A binder for this site on tubulin-specific chaperone A from Agaricineae has to cover a largely helical surface where aromatic and aliphatic side chains lie among many charged ones. It must bury the greasy patches without stranding a charge. Structures and outcomes alike are model predictions, untested by experiment.

The target sequence: MSEIAAIQKQLRIKSGVVRRYEKETLLYRNEVEALGKKLDKFIAEKAEDWDIKNTKRMIEESEKMIIDTKNRMDKATGELKDLVEQVKDRSELAGSEELGNAQQLIEGTA

The starting 92-residue minibinder: DDEDEEEAKRIIKIIRKLLEQIRILRKLIELAKELREGGGGEKREFLEEVIKALKSAKEFVKFYFKRYARRLAIYSDDLEEIIEEFEKELDQ

Predicted complex (target, then binder):
Amino acid sequence: MSEIAAIQKQLRIKSGVVRRYEKETLLYRNEVEALGKKLDKFIAEKAEDWDIKNTKRMIEESEKMIIDTKNRMDKATGELKDLVEQVKDRSELAGSEELGNAQQLIEGTA
Amino acid sequence: DDEDEEEAKRIIKIIRKLLEQIRILRKLIELAKELREGGGGEKREFLEEVIKALKSAKEFVKFYFKRYARRLAIYSDDLEEIIEEFEKELDQ
């Protein structure tokens, strides 16, 4: 595998990790919203205490996962940024889709 | 890199345990329903409470399974495909 092909592969992999954490963060935010609606419904229906407590616990866990996932995304973005700084001036990568995508991700997740 | 592999291995072990728990809970719910219908009614209210508790426990275990499955998918596209197969098994 050529050095350029290896760099392009690393750019794709690290960009993918950032995108997956970003997606995971959104999934947990949506989950918190859905569980909040479920909790409101349980309270209105005067559901048993264990249904209410269990739903509250799931909300708390999902909120923790939003924070954890954002922290992991920030770390992954930092690693991607370091790679981009190492390779951005390589003429062989001029116009590279992988480099351009990585640069857009760094700007979009900052 | 070695830390990522050790974390993935740990997550896979947790997923396997959670899947086993879901399978056991599913079977217990099925048996409790059979006992409820075949027992002549004497324990019906108790078995309905047991079924309700088992369903709640299963939903809680499925909640944690999905969390670990999503985290595992970050490490590899190949692992993501495997996790999708696990999730399909859960929905049955």
């Amino acid at each position: 595998m050529s050095e350029i092909a290896a760099i392009q592969k690393q750019l794709r992999i690290k960009s993918g990790v950032v995108r997956r954490y970003e997606k995971e963060t959104l999934l947990y935010r949506n989950e918190v919203e859905a569980l909040g609606k479920k909790l409101d419904k349980f309270i209105a229906e005067k559901a048993e205490d264990w249904d209410i407590k269990n739903t509250k616990r799931m909300i708390e866990e999902s909120e923790k996962m939003i924070i954890d996932t954002k922290n992991r995304m920030d770390k992954a973005t930092g690693e991607l940024k370091d790679l981009v700084e190492q390779v951005k001036d390589r003429s062989e990568l001029a116009g590279s889709e992988e480099l351009g995508n990585a640069q857009q991700l760094i700007e979009g997740t900052a | 890199d070695d830390e990522d592999e050790e974390e993935a291995k740990r997550i896979i072990k947790i997923i396997r345990k959670l899947l086993e728990q879901i399978r056991i809970l599913r079977k217990l719910i099925e048996l409790a329903k059979e006992l409820r219908e075949g027992g002549g009614g004497e324990k019906r209210e108790f078995l309905e409470e047991v079924i309700k508790a088992l369903k709640s426990a299963k939903e809680f275990v499925k909640f944690y399974f999905k969390r670990y499955a999503r985290r595992l998918a970050i490490y590899s596209d190949d692992l993501e495909e495997i996790i999708e197969e696990f999730e399909k098994e859960l929905d049955q």

The binder initially docks through its second helix, reaching from target W50, past M58, to R20. Each design mutates the parent sequence, the best one so far.

## Design 1: V50L and R67Y

Binder V50 has no steady target contact, while R67 rests against target Y28 and M65. The V50L/R67Y variant is predicted to engage the target about as strongly as the parent sequence, which stays. L50 makes no steady contact either. Y67 keeps the arginine's neighbours and hydrogen-bonds to target D68, but binder R71 loses its salt bridges, so gains and losses may cancel.

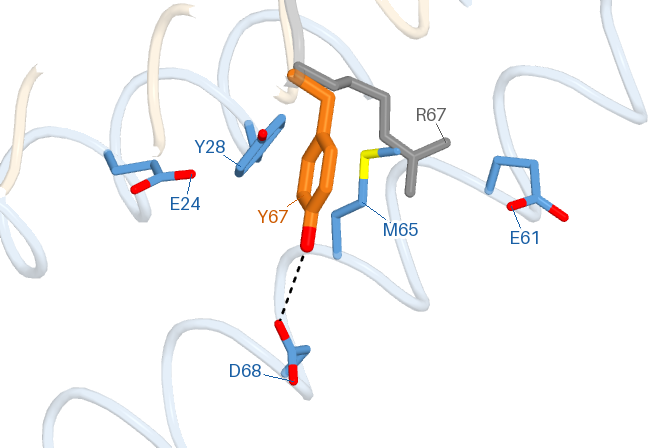
R67Y near target Y28, M65 and D68, with the old side chain gray, the new one orange and target residues blue. The close-ups each come from a single predicted structure, whose polar contacts are dashed; a bond that most other predictions lack is treated as absent in the text.

## Design 2: K52Y and R71D

Binder K52 pairs with target E48 and leans on W50; R71 pairs with target E24 and D68, close to R72. K52Y/R71D is predicted to be a worse binder, and is dropped. It has no reliable placement, but removing both positive charges and putting aspartate beside acids plausibly hurts.

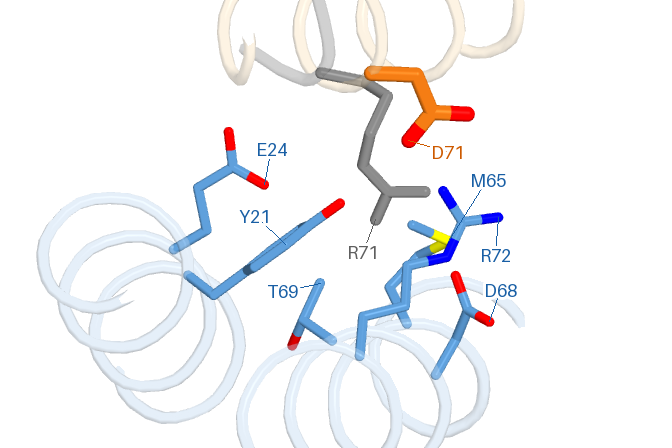
R71D near target E24, D68 and R72.

## Design 3: F60I and F63L

Binder F60 lies against target N54, R57 and M58, and F63 against M58 and E61. With F60I and F63L in place, predicted binding is looser, so the parent sequence stands. The docking becomes uncertain. Smaller side chains may cover target M58 poorly, though the pair cannot tell us which mutation matters.

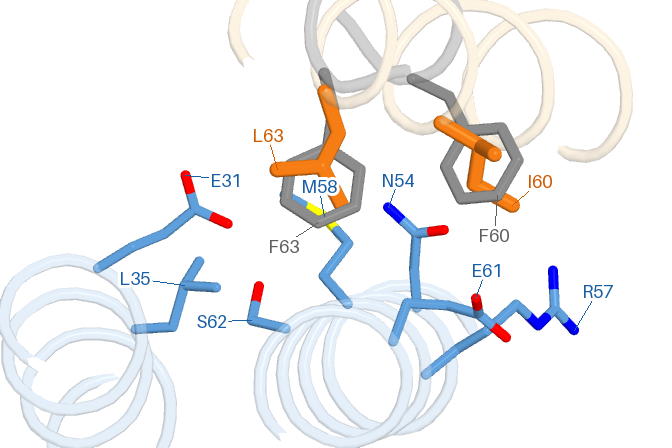
F60I and F63L around target N54, M58 and E61.

## Design 4: F63T and R71A

F63T replaces the binder ring on target M58 and E61, and R71A removes the partner of target E24 and D68. The variant is predicted to engage the target less strongly, and is discarded. No dependable pose emerges; lost nonpolar surface and lost charge pairing could both contribute.

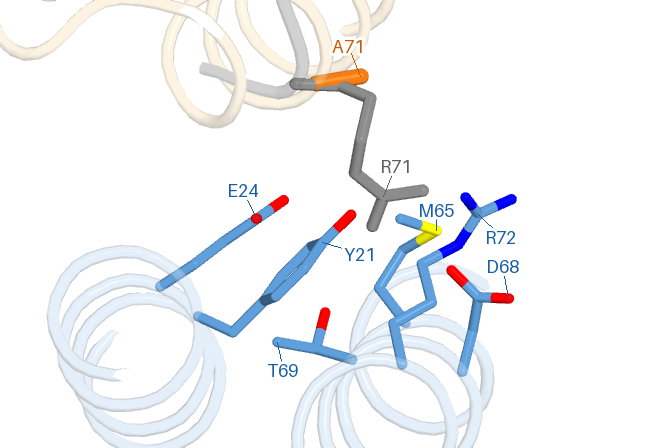
R71A near target E24 and D68, with the variant laid onto the earlier design's pose.

## Design 5: E59D and F60M

Binder E59 only grazes target M58, while F60 spans N54, R57 and M58. E59D/F60M is predicted to be a better binder and becomes the parent sequence. D59 brushes target K38, M60 concentrates on M58, and binder R70 gains target L27 as R67 leaves Y28. Flexible methionine may let the helix settle more comfortably, but neither mutation is tested alone.

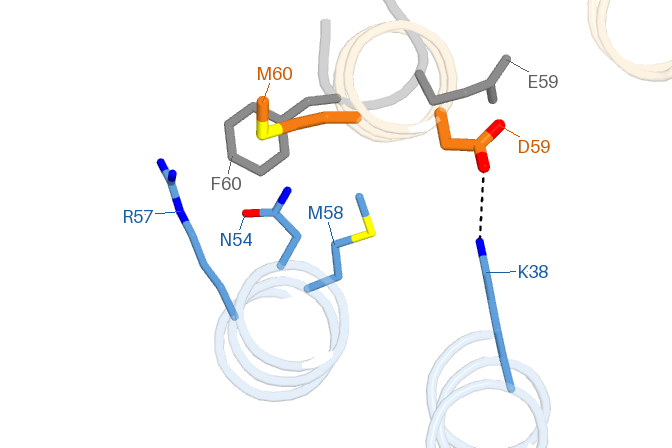
E59D and F60M near target K38, N54 and M58.

## Design 6: F63L

Binder F63 now sits against target E31 and M58. With F63L alone, predicted binding is far looser, and phenylalanine stays. The model cannot place this variant with confidence. Leucine is also hydrophobic, so the ring's size and flat shape are probably what count.

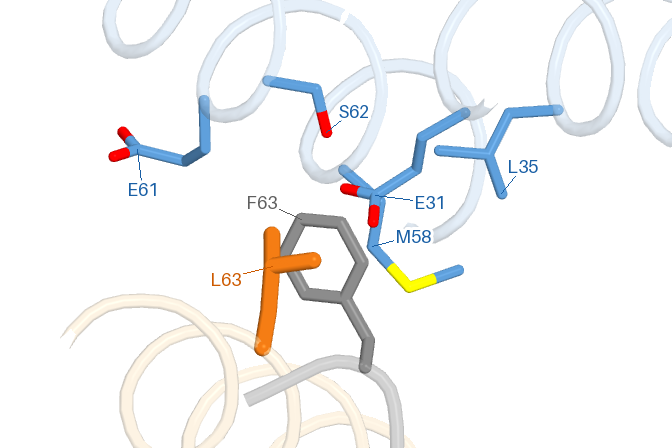
F63L among target E31, L35 and M58.

## Design 7: A53R, A73T and Y75H

Binder A53 skims target W50, A73 skims target R20, and Y75 has no steady partner. The A53R/A73T/Y75H variant is predicted to engage the target less strongly, and is set aside. R53 lies against target W50, while T73 and H75 just reach R20. These contacts do not explain the loss.

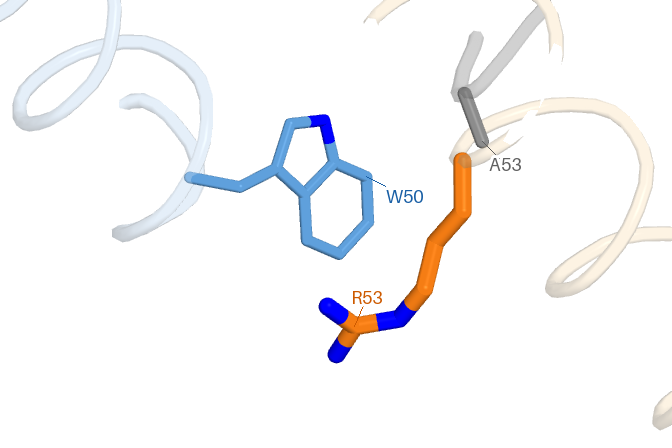
A53R beside target W50.

## Design 8: Y75E

This time binder Y75, which lacks a steady target contact, changes alone. Y75E is predicted to be a far worse binder, so tyrosine remains. There is no trustworthy pose to inspect. The ring may support the binder's own fold or shelter the interface edge in ways a carboxylate cannot.

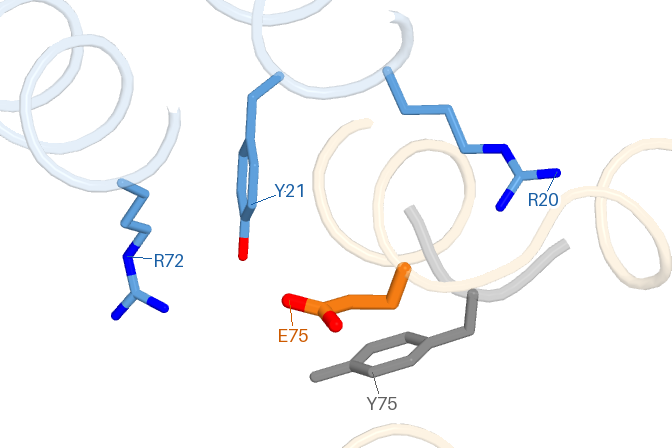
Y75E near target R20, Y21 and R72, with the variant laid onto the earlier design's pose.

## Design 9: A53S and R67K

Binder A53 lightly touches target W50; R67 pairs with target E61 and rests on M65. With A53S and R67K, predicted binding is about as before, and the parent sequence is kept. Both replacements preserve those contacts, as conservative changes often do, although binder Y64 loses its hydrogen bond to target E61.

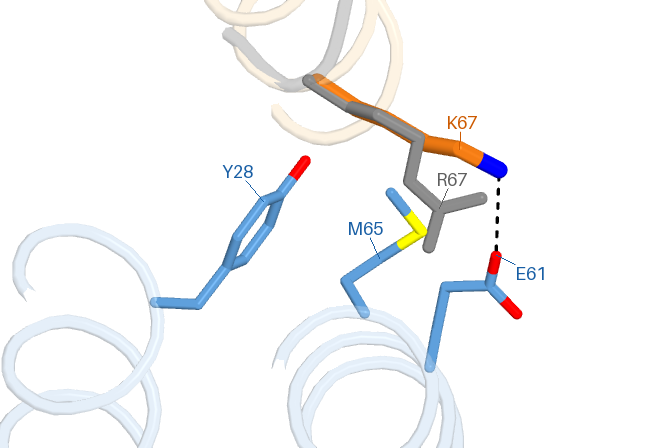
R67K near target Y28, E61 and M65.

## Design 10: V50L

Binder V50, in the second helix, has no steady contact with the target. The V50L variant is predicted to engage the target more strongly, and becomes the parent sequence.

L50 still has no steady partner, but the pose shifts. Binder D4 gains a salt bridge to target R20, and K52 one to target E48, while binder R70 and R71 lose theirs to target E31 and D68. The effect looks indirect, perhaps through packing within the binder. It may also depend on context, since V50L with R67Y brought no predicted gain in the starting sequence.

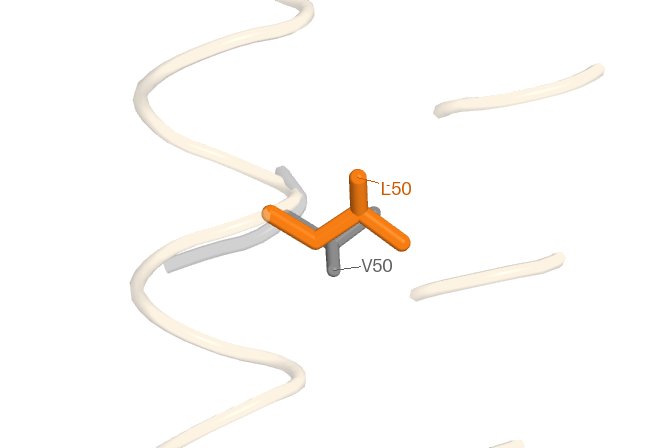
V50L, with the old binder laid onto the new pose and no target residue close enough to draw.

## Design 11: D4Y and E49F

Binder D4, in the first helix, pairs with target R20, while E49 has no steady partner. D4Y/E49F is predicted to be a worse binder and is not kept. F49 reaches target W50, but Y4 loses R20 and the pose moves, taking binder F63 off target L35 and R67 off target Y28 and E31. The new aromatic contact apparently fails to repay those losses.

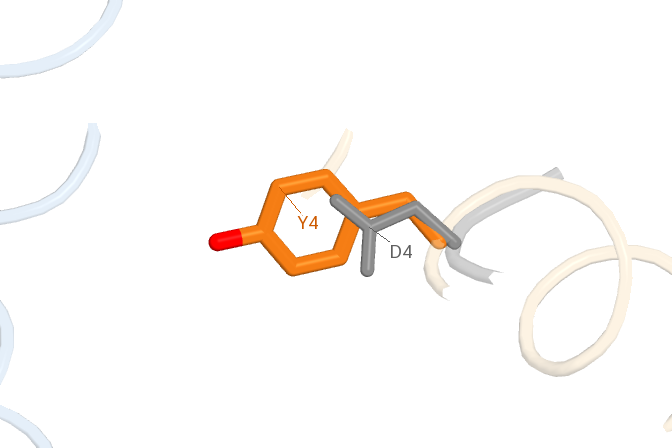
D4Y, with the old binder laid onto the new pose and no target residue close enough to draw.

## Design 12: F63L, Y64Q and D77E

Binder F63 nestles among target E31, L35 and M58, Y64 hydrogen-bonds to target E61, and D77 has no steady contact. With F63L, Y64Q and D77E, predicted binding is far looser, and all are dropped. The pose is unresolved. Given its earlier effect alone, F63L could account for this.

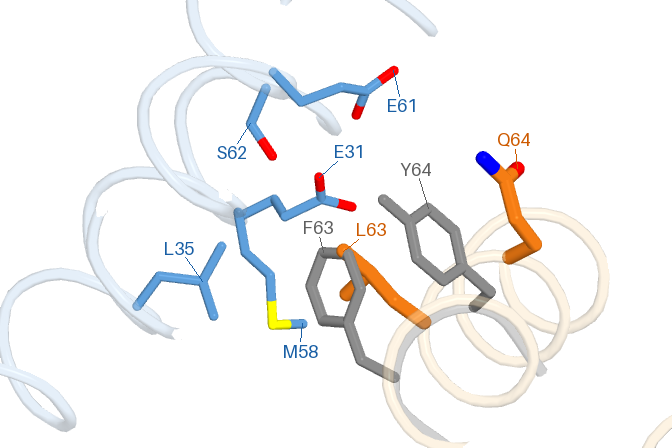
F63L and Y64Q near target L35, M58 and E61.

## Design 13: F63V

F63V puts a short, branched side chain where the binder's ring meets target E31, L35 and M58. The variant is predicted to engage the target far less strongly, leaving the parent sequence unchanged. No convincing docking appears. Like leucine, valine probably cannot fill the space, and it suits a helix less well.

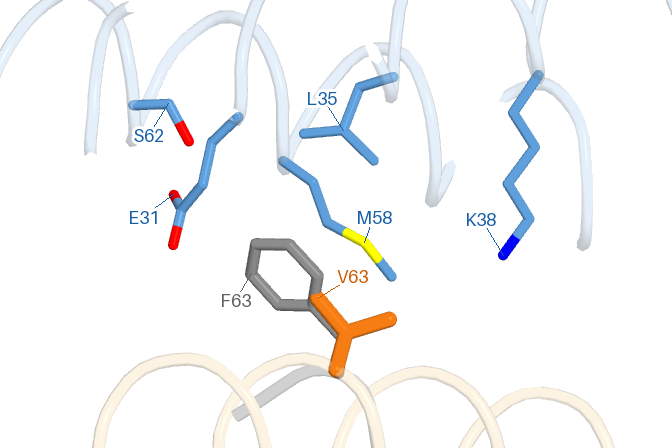
F63V near target E31, L35 and M58, with the variant laid onto the earlier design's pose.

## Design 14: D2P, D4Q and R70K

Binder D2 has no steady contact, D4 pairs with target R20, and R70 rests on target L27. D2P/D4Q/R70K is predicted to be a better binder and becomes the parent sequence.

P2 stays clear of the target, and K70 keeps L27. Q4 hydrogen-bonds to target R20 while binder D1 takes over the salt bridge, though binder S56 loses a hydrogen bond to target N54. Fuller engagement of the arginine may explain the gain, but the mutations cannot be separated.

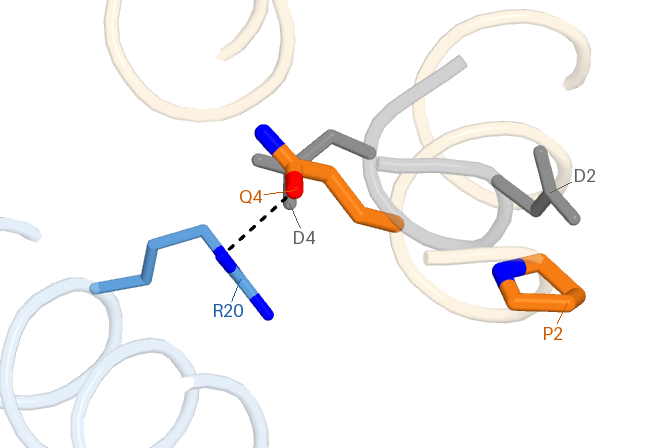
D2P and D4Q near target R20.

## Design 15: Y64K

Binder Y64 lies against target E61 and hydrogen-bonds to it. With Y64K, predicted binding is looser, so tyrosine stays. Despite its complementary charge, K64 hardly reaches E61, and binder S56 loses its hydrogen bond to target D51. A rigid ring probably positions a donor better than a mobile lysine does.

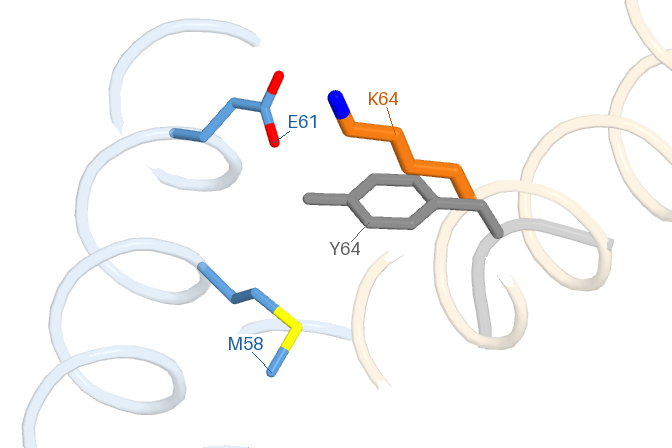
Y64K near target M58 and E61.

## Design 16: L31I, V61A and K62E

Binder L31, in the first helix, and V61 and K62, in the second, have no steady target contacts. The L31I/V61A/K62E variant is predicted to engage the target about as strongly as the parent sequence, which is retained. The replacements also stay out of the interface, which probably explains the tolerance; binder K52 picks up target W50 without evident benefit.

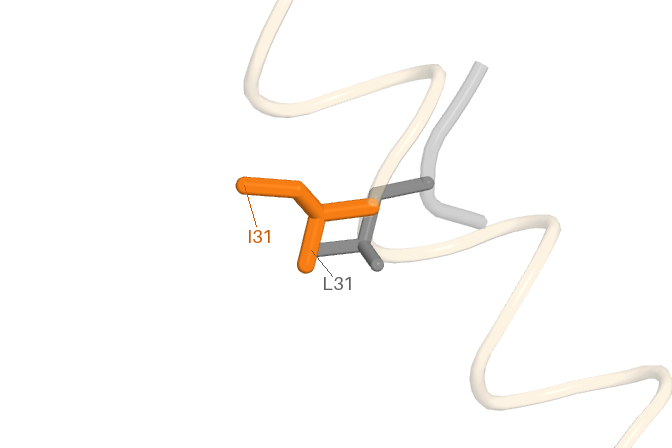
L31I, with no target residue close enough to draw.

## Design 17: M60Y and F63Y

Binder M60 covers target N54 and M58, and F63 sits among target E31, L35 and M58. M60Y/F63Y is predicted to be a worse binder and is dropped. Both tyrosines keep those neighbours, with Y60 adding hydrogen bonds to target D51 and Y63 to target E31. Crowding, or the cost of stripping water from these polar groups, may outweigh the new bonds.

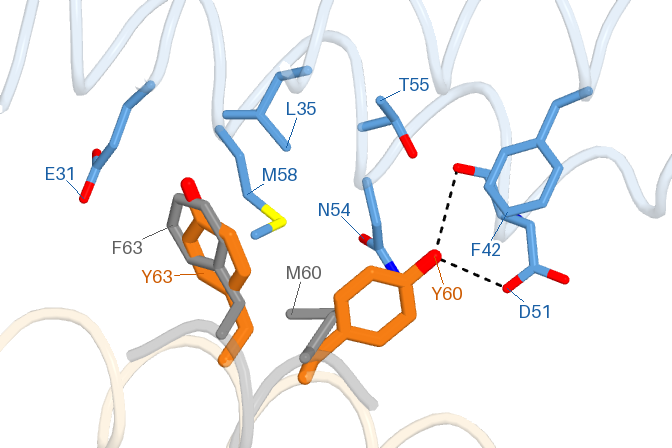
M60Y and F63Y near target E31, L35, D51 and M58.

## Design 18: E49H and M60L

Binder E49 sits near the like charge of target E48, and M60 touches target N54 and M58. With E49H and M60L, predicted binding is about as before, so the parent sequence holds. H49 meets target W50 as binder S56 leaves it, and L60 keeps only M58. Relief of repulsion may be offset by lost packing.

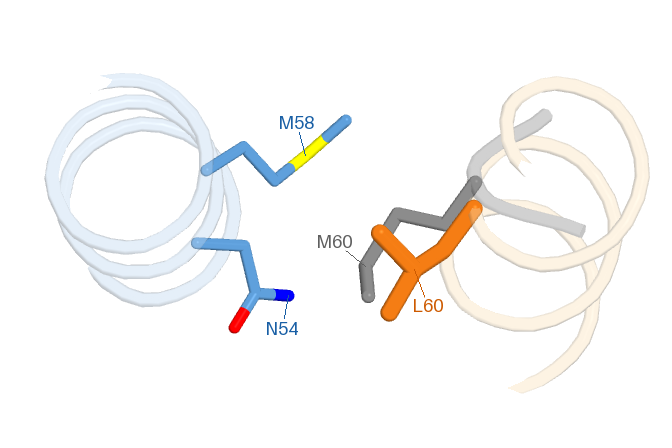
M60L beside target N54 and M58.

## What this target wants

The best design is design 14, carrying D2P, D4Q, V50L, E59D, F60M and R70K. It is predicted to bind far better than the start, with a confidently modelled interface.

Its sequence: DPEQEEEAKRIIKIIRKLLEQIRILRKLIELAKELREGGGGEKREFLEELIKALKSAKDMVKFYFKRYAKRLAIYSDDLEEIIEEFEKELDQ

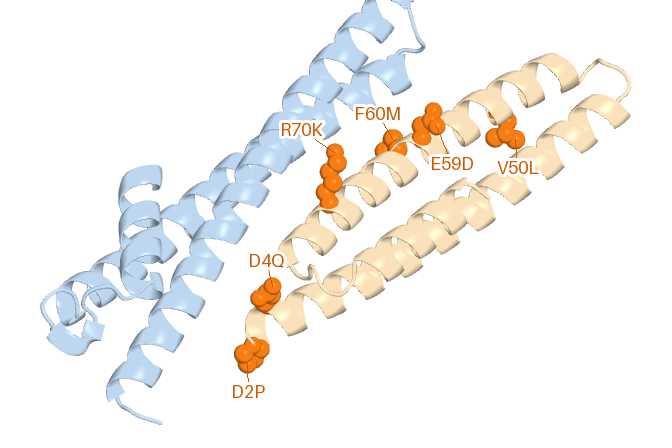
The final complex, with the target pale blue, the binder pale orange and side chains that differ from the start as orange spheres.

Above all, the predictions favor phenylalanine at binder position 63, against target E31, L35 and M58. Beside it, they favor methionine at 60 to cover target M58, with leucine tolerated alongside E49H. Tyrosine is preferred at 64, bonding to target E61, and at 75, which in the final model lies against target R20 and hydrogen-bonds to E24.

Around this centre, the favored design meets the target's acids with binder R67 (to E31 and E61) and R71 (to E24), although position 67 appears adaptable. Binder D1 and Q4 engage target R20, K70 and I74 lay nonpolar surface on target L27 and R20 to E24, and small A53 and S56 sit against target W50. Leucine at binder position 50 seems to help indirectly.

The predictions argue against shrinking binder F63, putting glutamate at 75 or lysine at 64, and, less cleanly, removing the charge at 71. Nor do they reward extra contacts for their own sake: the designs that add tyrosine hydroxyls at 60 and 63, or put arginine or phenylalanine against target W50, all have weaker predicted binding.